# Mutational analysis of a minibinder against a gamma-glutamylcyclotransferase family protein

The target is a gamma-glutamylcyclotransferase family protein from Botrimarina.

Target sequence: MSDACDHLFVYGTLKSGFDNAHAIALRHAATLVGPAVLCGRMYLVQGPRGSMRYPAVTEPLHDSDTVRGELYRLHDERVLSRLDLYEGCGPVSPTPHEYRRVVAEVVVNPTEAMLAYVYLYSGPTDGLRRLEKGVFPPVASSP

Starting binder sequence: SEEELEELEEREDIAAGALAMFVAIHKVLKKFGPKIDPKTWKKLKKVLNEAWNEVLEELEELEREIEEAEEEIEREERQ

All structures and binding outcomes described here are computed predictions, and none has been measured.

(1) Following Leu19→Phe + Leu59→Arg + Glu67→Pro + Glu71→Gln, predicted affinity falls sharply relative to the starting design, which remains the parent. Binder positions 19 and 59 still lie against target Arg68, but Arg59 brings a like charge to it, and binder Asn49 loses its hydrogen bond to target Thr111. Pro67 makes no lasting contact, yet may disrupt the binder's second helix.

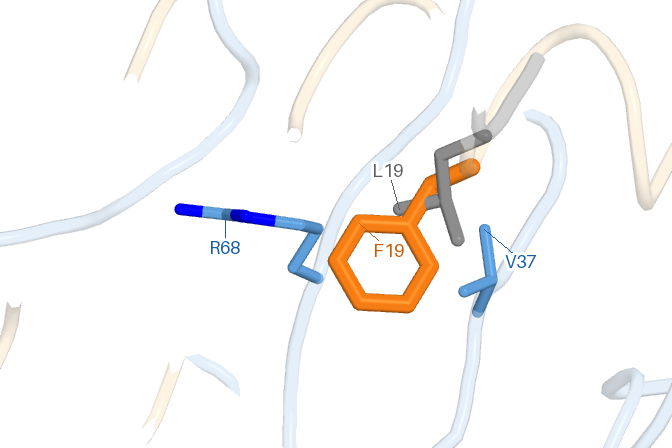
Leu19→Phe beside target Val37 and Arg68, with the old side chain gray, the new one orange and target residues blue. Only one of the repeated predictions is pictured each time, with dashes for its possible hydrogen bonds; the text counts only contacts that most of the models share.

(2) Grafting Glu9→Ser + Ala20→Ile + Lys45→Arg onto the parent leaves its modelled grip about the same, and the mutations are not kept. Binder Ile20 settles against target Ser64, which alanine only grazes, while Arg45 preserves the contact with target Thr111. Extra hydrocarbon beside a small polar loop residue appears to offer little.

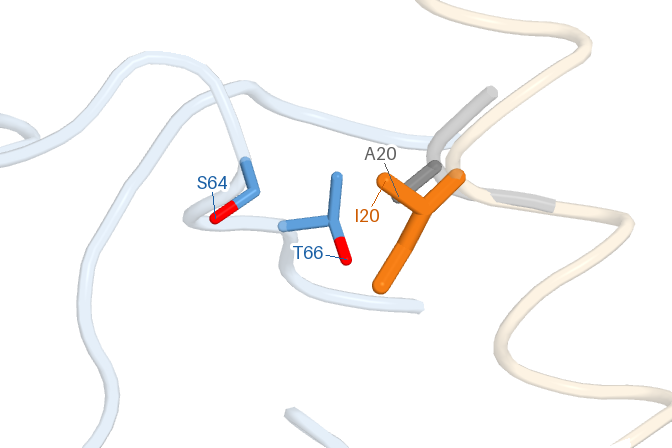
Ala20→Ile with target Ser64 and Thr66.

(3) For the Lys27→Glu + Trp41→Glu + Leu56→Pro + Glu67→Ser mutant, computed binding strength shrinks greatly, and no reliable complex emerges. In the parent, Trp41 rests on target Thr111 and Leu56 on target Pro35. Proline probably distorts the second helix, while Glu27 would put a negative charge near target Asp63.

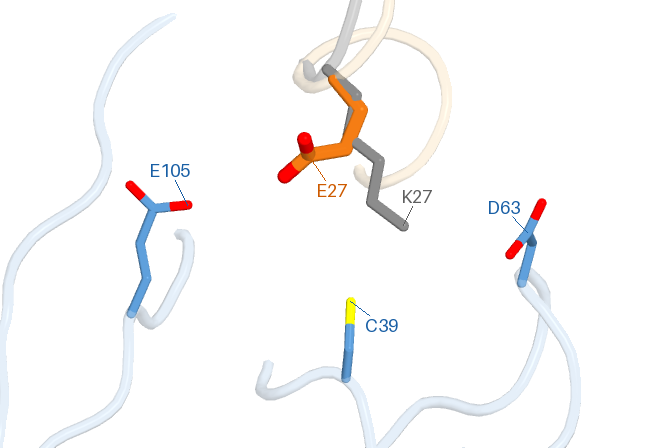
Lys27→Glu with target Cys39, Asp63 and Glu105.

(4) In the model, His26→Phe + Lys45→Glu + Trp52→Phe + Glu67→Leu renders the binder far less sticky toward the target, with no dependable placement. The parent's His26 and Trp52 hydrogen-bond to the target backbone at Pro110 and Val108, respectively. Phenylalanine keeps an aromatic ring but can form neither bond, a plausible contribution to the loss.

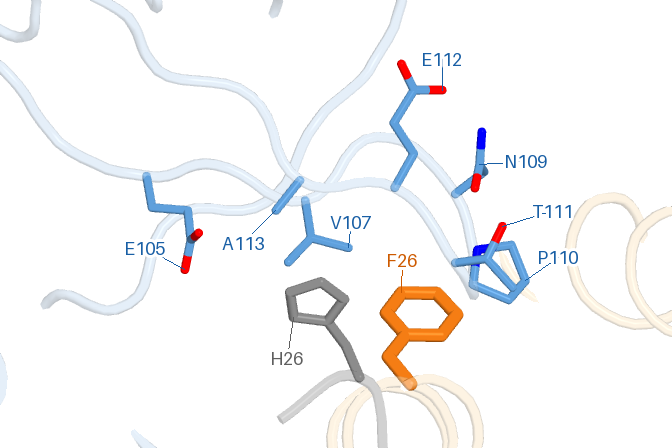
His26→Phe with target Glu105, Val107 and Asn109 through Ala113.

(5) Predicted affinity after Glu12→Tyr + Leu29→Asp + Leu56→Met + Glu67→Leu decreases steeply. Binder residue 12 gives up its salt bridge with target Lys133 and hydrogen-bonds to target Arg68, while the bond from binder Asn49 to target Thr111 disappears. Asp29 only brushes target Pro110 and Thr111, where its charge may be poorly accommodated.

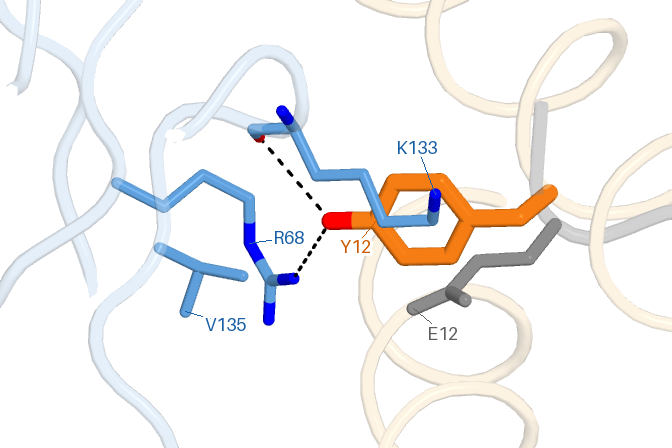
Glu12→Tyr with target Arg68, Lys133 and Val135.

(6) Adding Glu12→Ala + Lys27→Arg + Glu71→Tyr leaves the expected hold on the target essentially unchanged, so the parent stands. Binder Arg27 reaches the backbone of target Asp63 with a hydrogen bond, whereas Ala12 forfeits the salt bridge to target Lys133. Either that bridge is dispensable or the new contact offsets its loss.

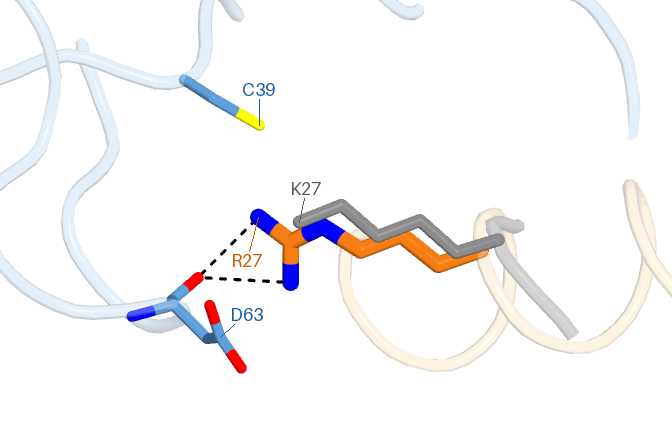
Lys27→Arg with target Cys39 and Asp63.

(7) For Glu12→Asp + Asn49→Asp + Leu56→Met + Glu71→Arg, the predicted strength of binding declines. Binder Asp12 pairs with both Arg68 and Lys133 of the target, but binder Glu63 loses its own bridge to that arginine, suggesting competition between the acids. The binder's Asp49 and Met56 retain their predecessors' contacts, so the cause is unclear.

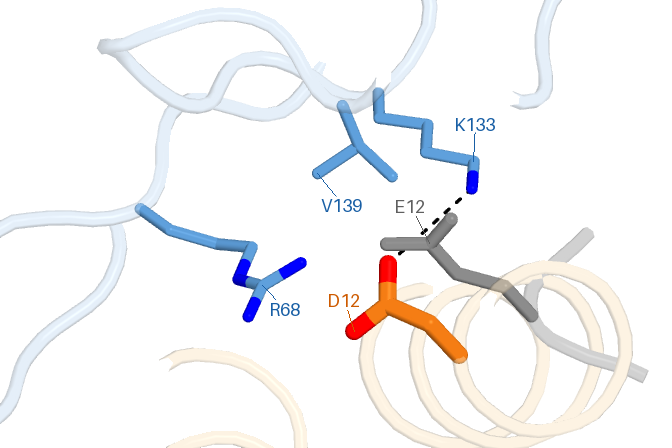
Glu12→Asp with target Arg68, Lys133 and Val139.

(8) The combination Glu12→Lys + Leu29→Ala + Leu48→Ile + Asn49→Asp is predicted to make the binder much less adherent, and its position becomes uncertain. Lys12 would face target Lys133 with a like charge. The mutations at 48 and 49 may also disturb the fit against target Asn109, Pro110 and Thr111, through altered branching and added charge.

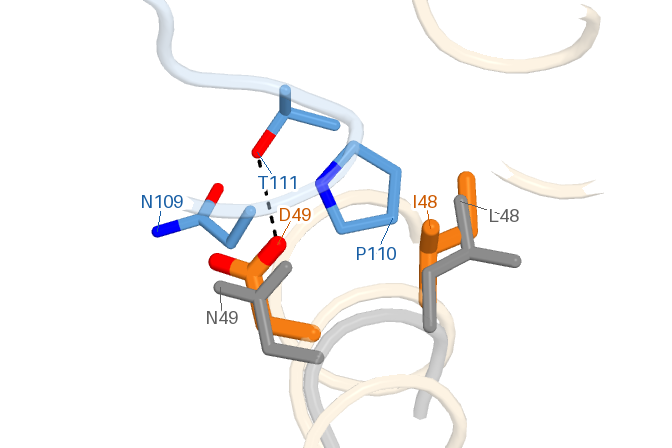
Asn49→Asp + Leu48→Ile with target Asn109, Pro110 and Thr111.

(9) With Glu9→Trp + Glu12→Lys + His26→Arg + Glu67→Met, computed affinity drops far below the parent's. Binder Arg26 gains a salt bridge to target Glu105 but lacks histidine's bond to the backbone of target Pro110, and binder Lys12 sits near the positive target Arg68. Trp9 adds packing on target Val139, so new contacts alone do not ensure a better design.

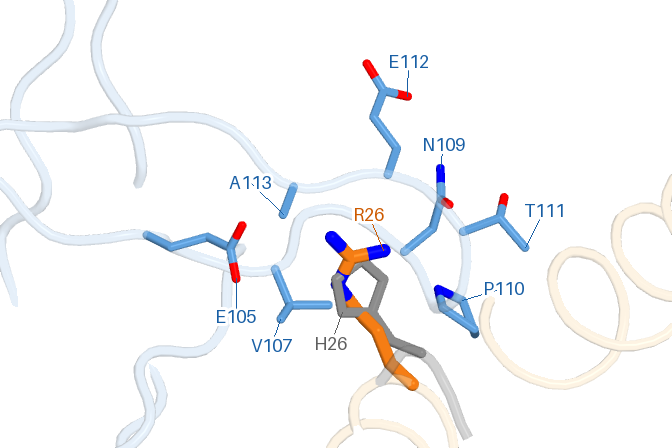
His26→Arg with target Glu105, Val107 and Asn109 through Ala113.

(10) Grafting Leu29→Tyr + Lys45→Arg + Glu63→Ile onto the parent greatly loosens its predicted grip, leaving no trustworthy bound structure. Isoleucine cannot maintain the salt bridge to target Arg68, and tyrosine may crowd target Pro110 and Thr111. Binder Arg45 is a less likely cause, since mutant 2 tolerates it.

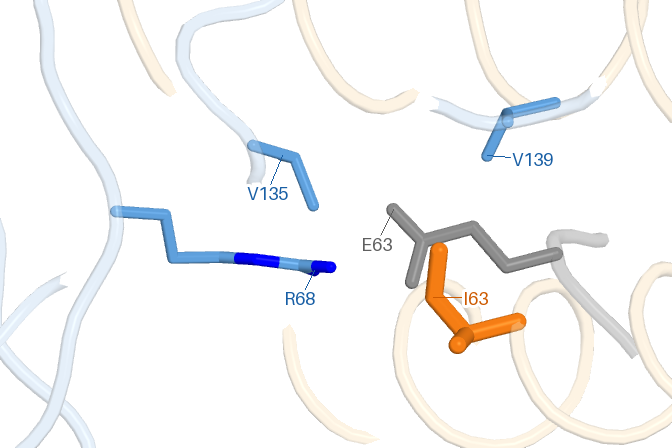
Glu63→Ile with target Arg68, Val135 and Val139.

(11) For the Phe22→Tyr + His26→Ile + Glu63→Asp + Glu67→Met mutant, modelled binding weakens severely, and the binder cannot be placed with confidence. The parent's Phe22 and His26 both lie against target Pro110. Adding a hydroxyl to the first and removing the hydrogen-bonding ring of the second may spoil that fit, although neither change is isolated.

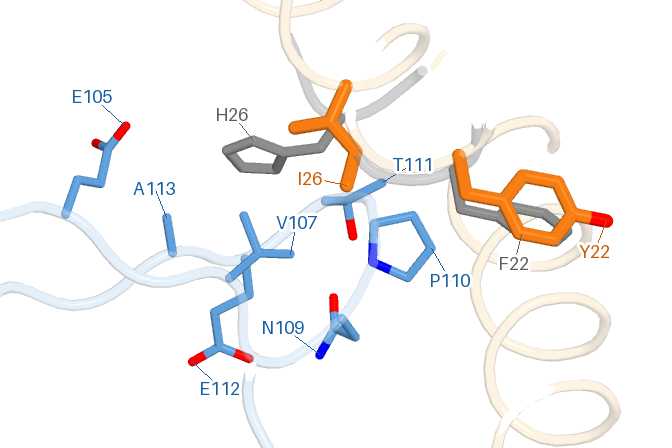
His26→Ile + Phe22→Tyr with target Glu105, Val107 and Asn109 through Ala113.

(12) In the prediction, His26→Asn + Leu29→Phe + Leu56→Thr + Glu67→Ser renders the binder far less sticky. Binder Asn26 still hydrogen-bonds to the backbone of target Pro110 but no longer reaches target Ala113. Phe29 meets target Thr111, and the smaller Thr56 stays on target Pro35. Reduced nonpolar packing may matter, but the contacts hardly explain so large a loss.

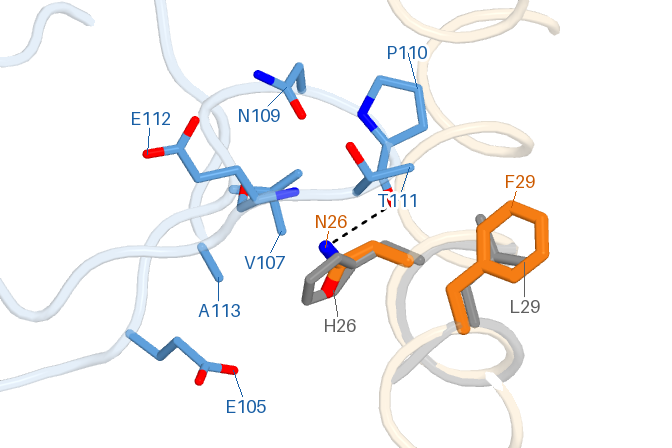
His26→Asn + Leu29→Phe with target Glu105, Val107 and Asn109 through Ala113.

(13) Expected affinity following Lys45→Thr + Trp52→Ala + Glu67→Phe decreases drastically, with no credible docking arrangement. The parent's Trp52 spans target Val37 and the stretch from Val107 to Pro110. Alanine can neither cover this largely nonpolar surface nor supply the ring's hydrogen bond, making it the likeliest cause.

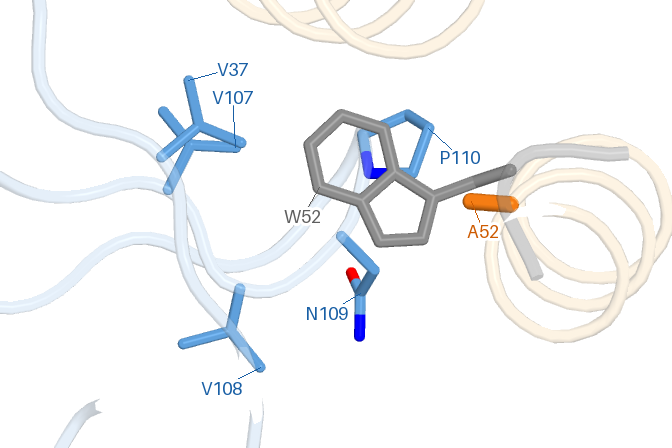
Trp52→Ala with target Val37 and Val107 through Pro110.

(14) Introducing Glu9→Asn + Glu12→Ser + Ala24→Gln improves the modelled grip, and this mutant becomes the parent. Binder Asn9 and Ser12 both hydrogen-bond to target Lys133, replacing a glancing contact and a salt bridge. Gln24 bonds to the backbone of target Asp63, beyond alanine's reach, and binder Ile66 gains contact with target Ala140. Neutral polar groups seem to suit these loops, though the credit cannot be apportioned.

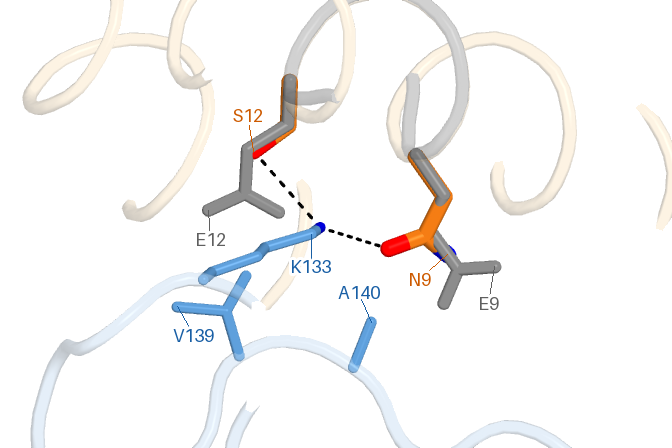
Glu9→Asn + Glu12→Ser with target Lys133, Val139 and Ala140.

(15) For Ala16→Val + His26→Tyr + Lys45→Gln + Glu63→Asp, predicted binding strength grows, and all four mutations pass into the new parent. Binder Val16 adds packing against target Lys133. Tyr26 exchanges the backbone bond at target Pro110 for a hydrogen bond to target Glu105, while covering target Val107, Pro110 and Ala113. The binder's Gln45 and Asp63 preserve existing contacts. Fuller packing may underlie the gain, but no mutation is tested alone.

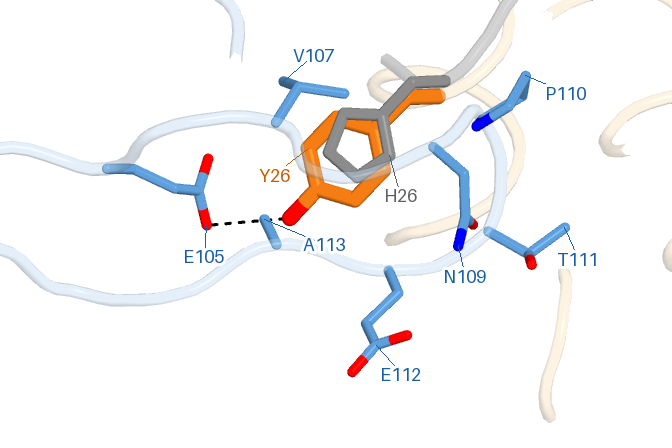
His26→Tyr with target Glu105, Val107 and Asn109 through Ala113.

(16) As modelled, Phe22→Leu + Asn53→Thr + Val55→Thr leaves the binder about as sticky as the parent, which is retained. Binder Leu22 takes over the contact with target Pro110, suggesting that an aromatic ring is unnecessary there. Neither threonine engages the target steadily, and the bond from binder Asn49 to target Thr111 lapses without evident cost.

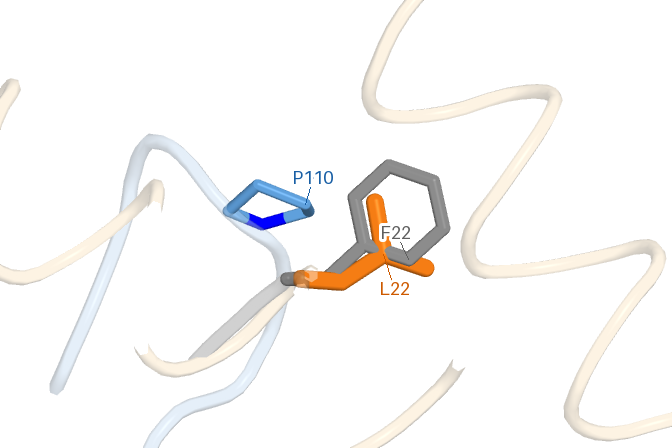
Phe22→Leu with target Pro110.

(17) Computed affinity after Phe22→Leu + Lys27→Phe + Leu29→Phe is roughly maintained, and the parent is unchanged. Binder Phe27 lies against target Cys39, which lysine scarcely reaches, while Phe29 merely skims target Pro110 and Thr111. Leu22 again covers the target's proline. Aromatic bulk at these margins seems to bring little.

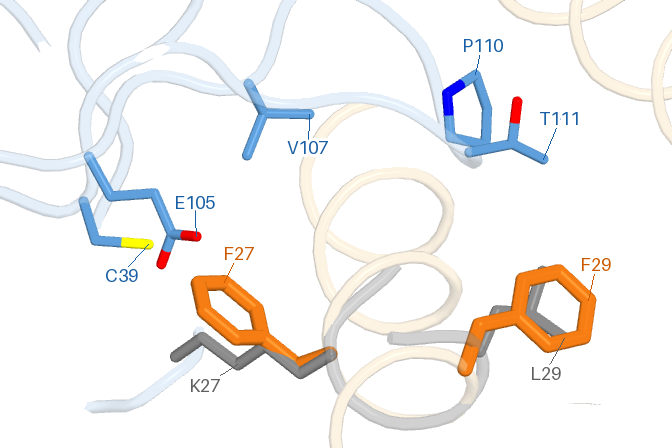
Lys27→Phe + Leu29→Phe with target Cys39, Glu105, Val107, Pro110 and Thr111.

(18) Grafting Phe22→Leu + Gln24→Ala + Tyr26→His onto the parent leaves its predicted grip much the same, and the mutant is set aside. Binder Ala24 loses contact with target Asp63, and His26 returns from target Glu105 to its backbone bond with target Pro110. These reversions suggest that neither Gln24 nor Tyr26 is essential to the earlier gains.

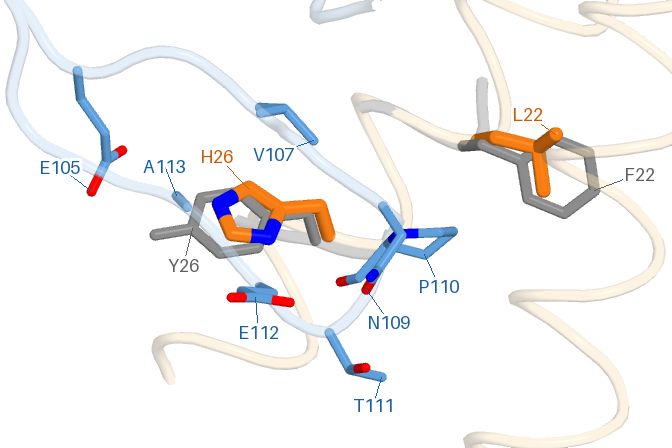
Tyr26→His + Phe22→Leu with target Glu105, Val107 and Asn109 through Ala113.

(19) For Phe22→Trp + Leu48→Tyr + Leu59→Asp + Asp63→Ala, expected binding strength shrinks greatly, and no reliable complex is obtained. Larger rings at binder positions 22 and 48 may overcrowd target Pro110. The other mutations remove the leucine that lies against target Arg68 and the aspartate that pairs with it.

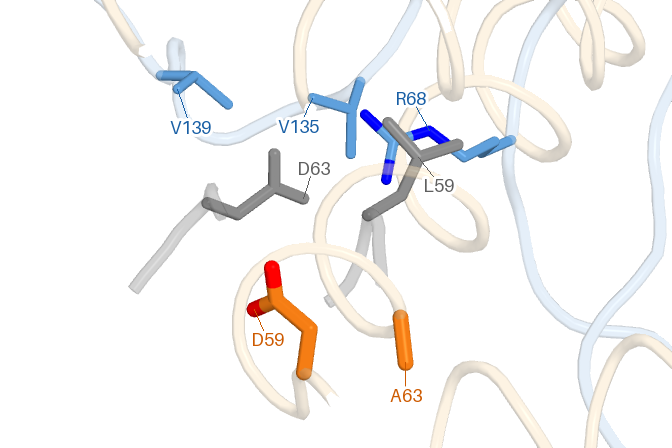
Asp63→Ala + Leu59→Asp, laid onto the parent's pose, with target Arg68, Val135 and Val139.

The best design overall is mutant 15, which is predicted to bind far better than the starting design. It carries Glu9→Asn + Glu12→Ser + Ala16→Val + Ala24→Gln + His26→Tyr + Lys45→Gln + Glu63→Asp.

Final binder sequence: SEEELEELNERSDIAVGALAMFVQIYKVLKKFGPKIDPKTWKKLQKVLNEAWNEVLEELEELDREIEEAEEEIEREERQ

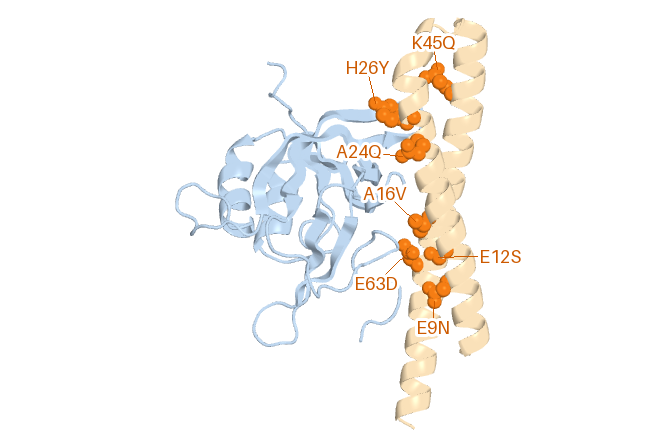
The final complex, with the target pale blue, the binder pale orange and side chains that differ from the start as orange spheres.

The predictions favor a binder that covers target Val37 and the segment from Val107 to Thr111 with closely fitted, mostly nonpolar side chains. On the binder, this means tryptophan at 52, leucine at 19 and 48, valine at 23, and phenylalanine or leucine at 22, flanked by Trp41, Asn49 and Leu56. Binder position 26 does best with histidine or tyrosine, rings that both pack and hydrogen-bond.

Around this core, the predictions favor partners for the target's charged residues. Target Lys133 is met by the binder's polar Asn9 and Ser12, acidic Asp13 and nonpolar Val16. Target Arg68 is served by binder Leu59 and either acid at binder position 63, and target Glu105 by binder Lys30.

The predictions disfavor proline in the binder's second helix, lysine at 12, aspartate at 49, charge at 59, nonpolar residues at 63, and replacement of Leu48, Trp52 or Leu56. These preferences are inferred from combined mutations. In particular, every unfavorable mutant at binder position 26 or 52 also changes binder Glu67. That glutamate has no steady target contact in the starting design, yet all mutants lacking it fare far worse, so retaining it is the cautious choice.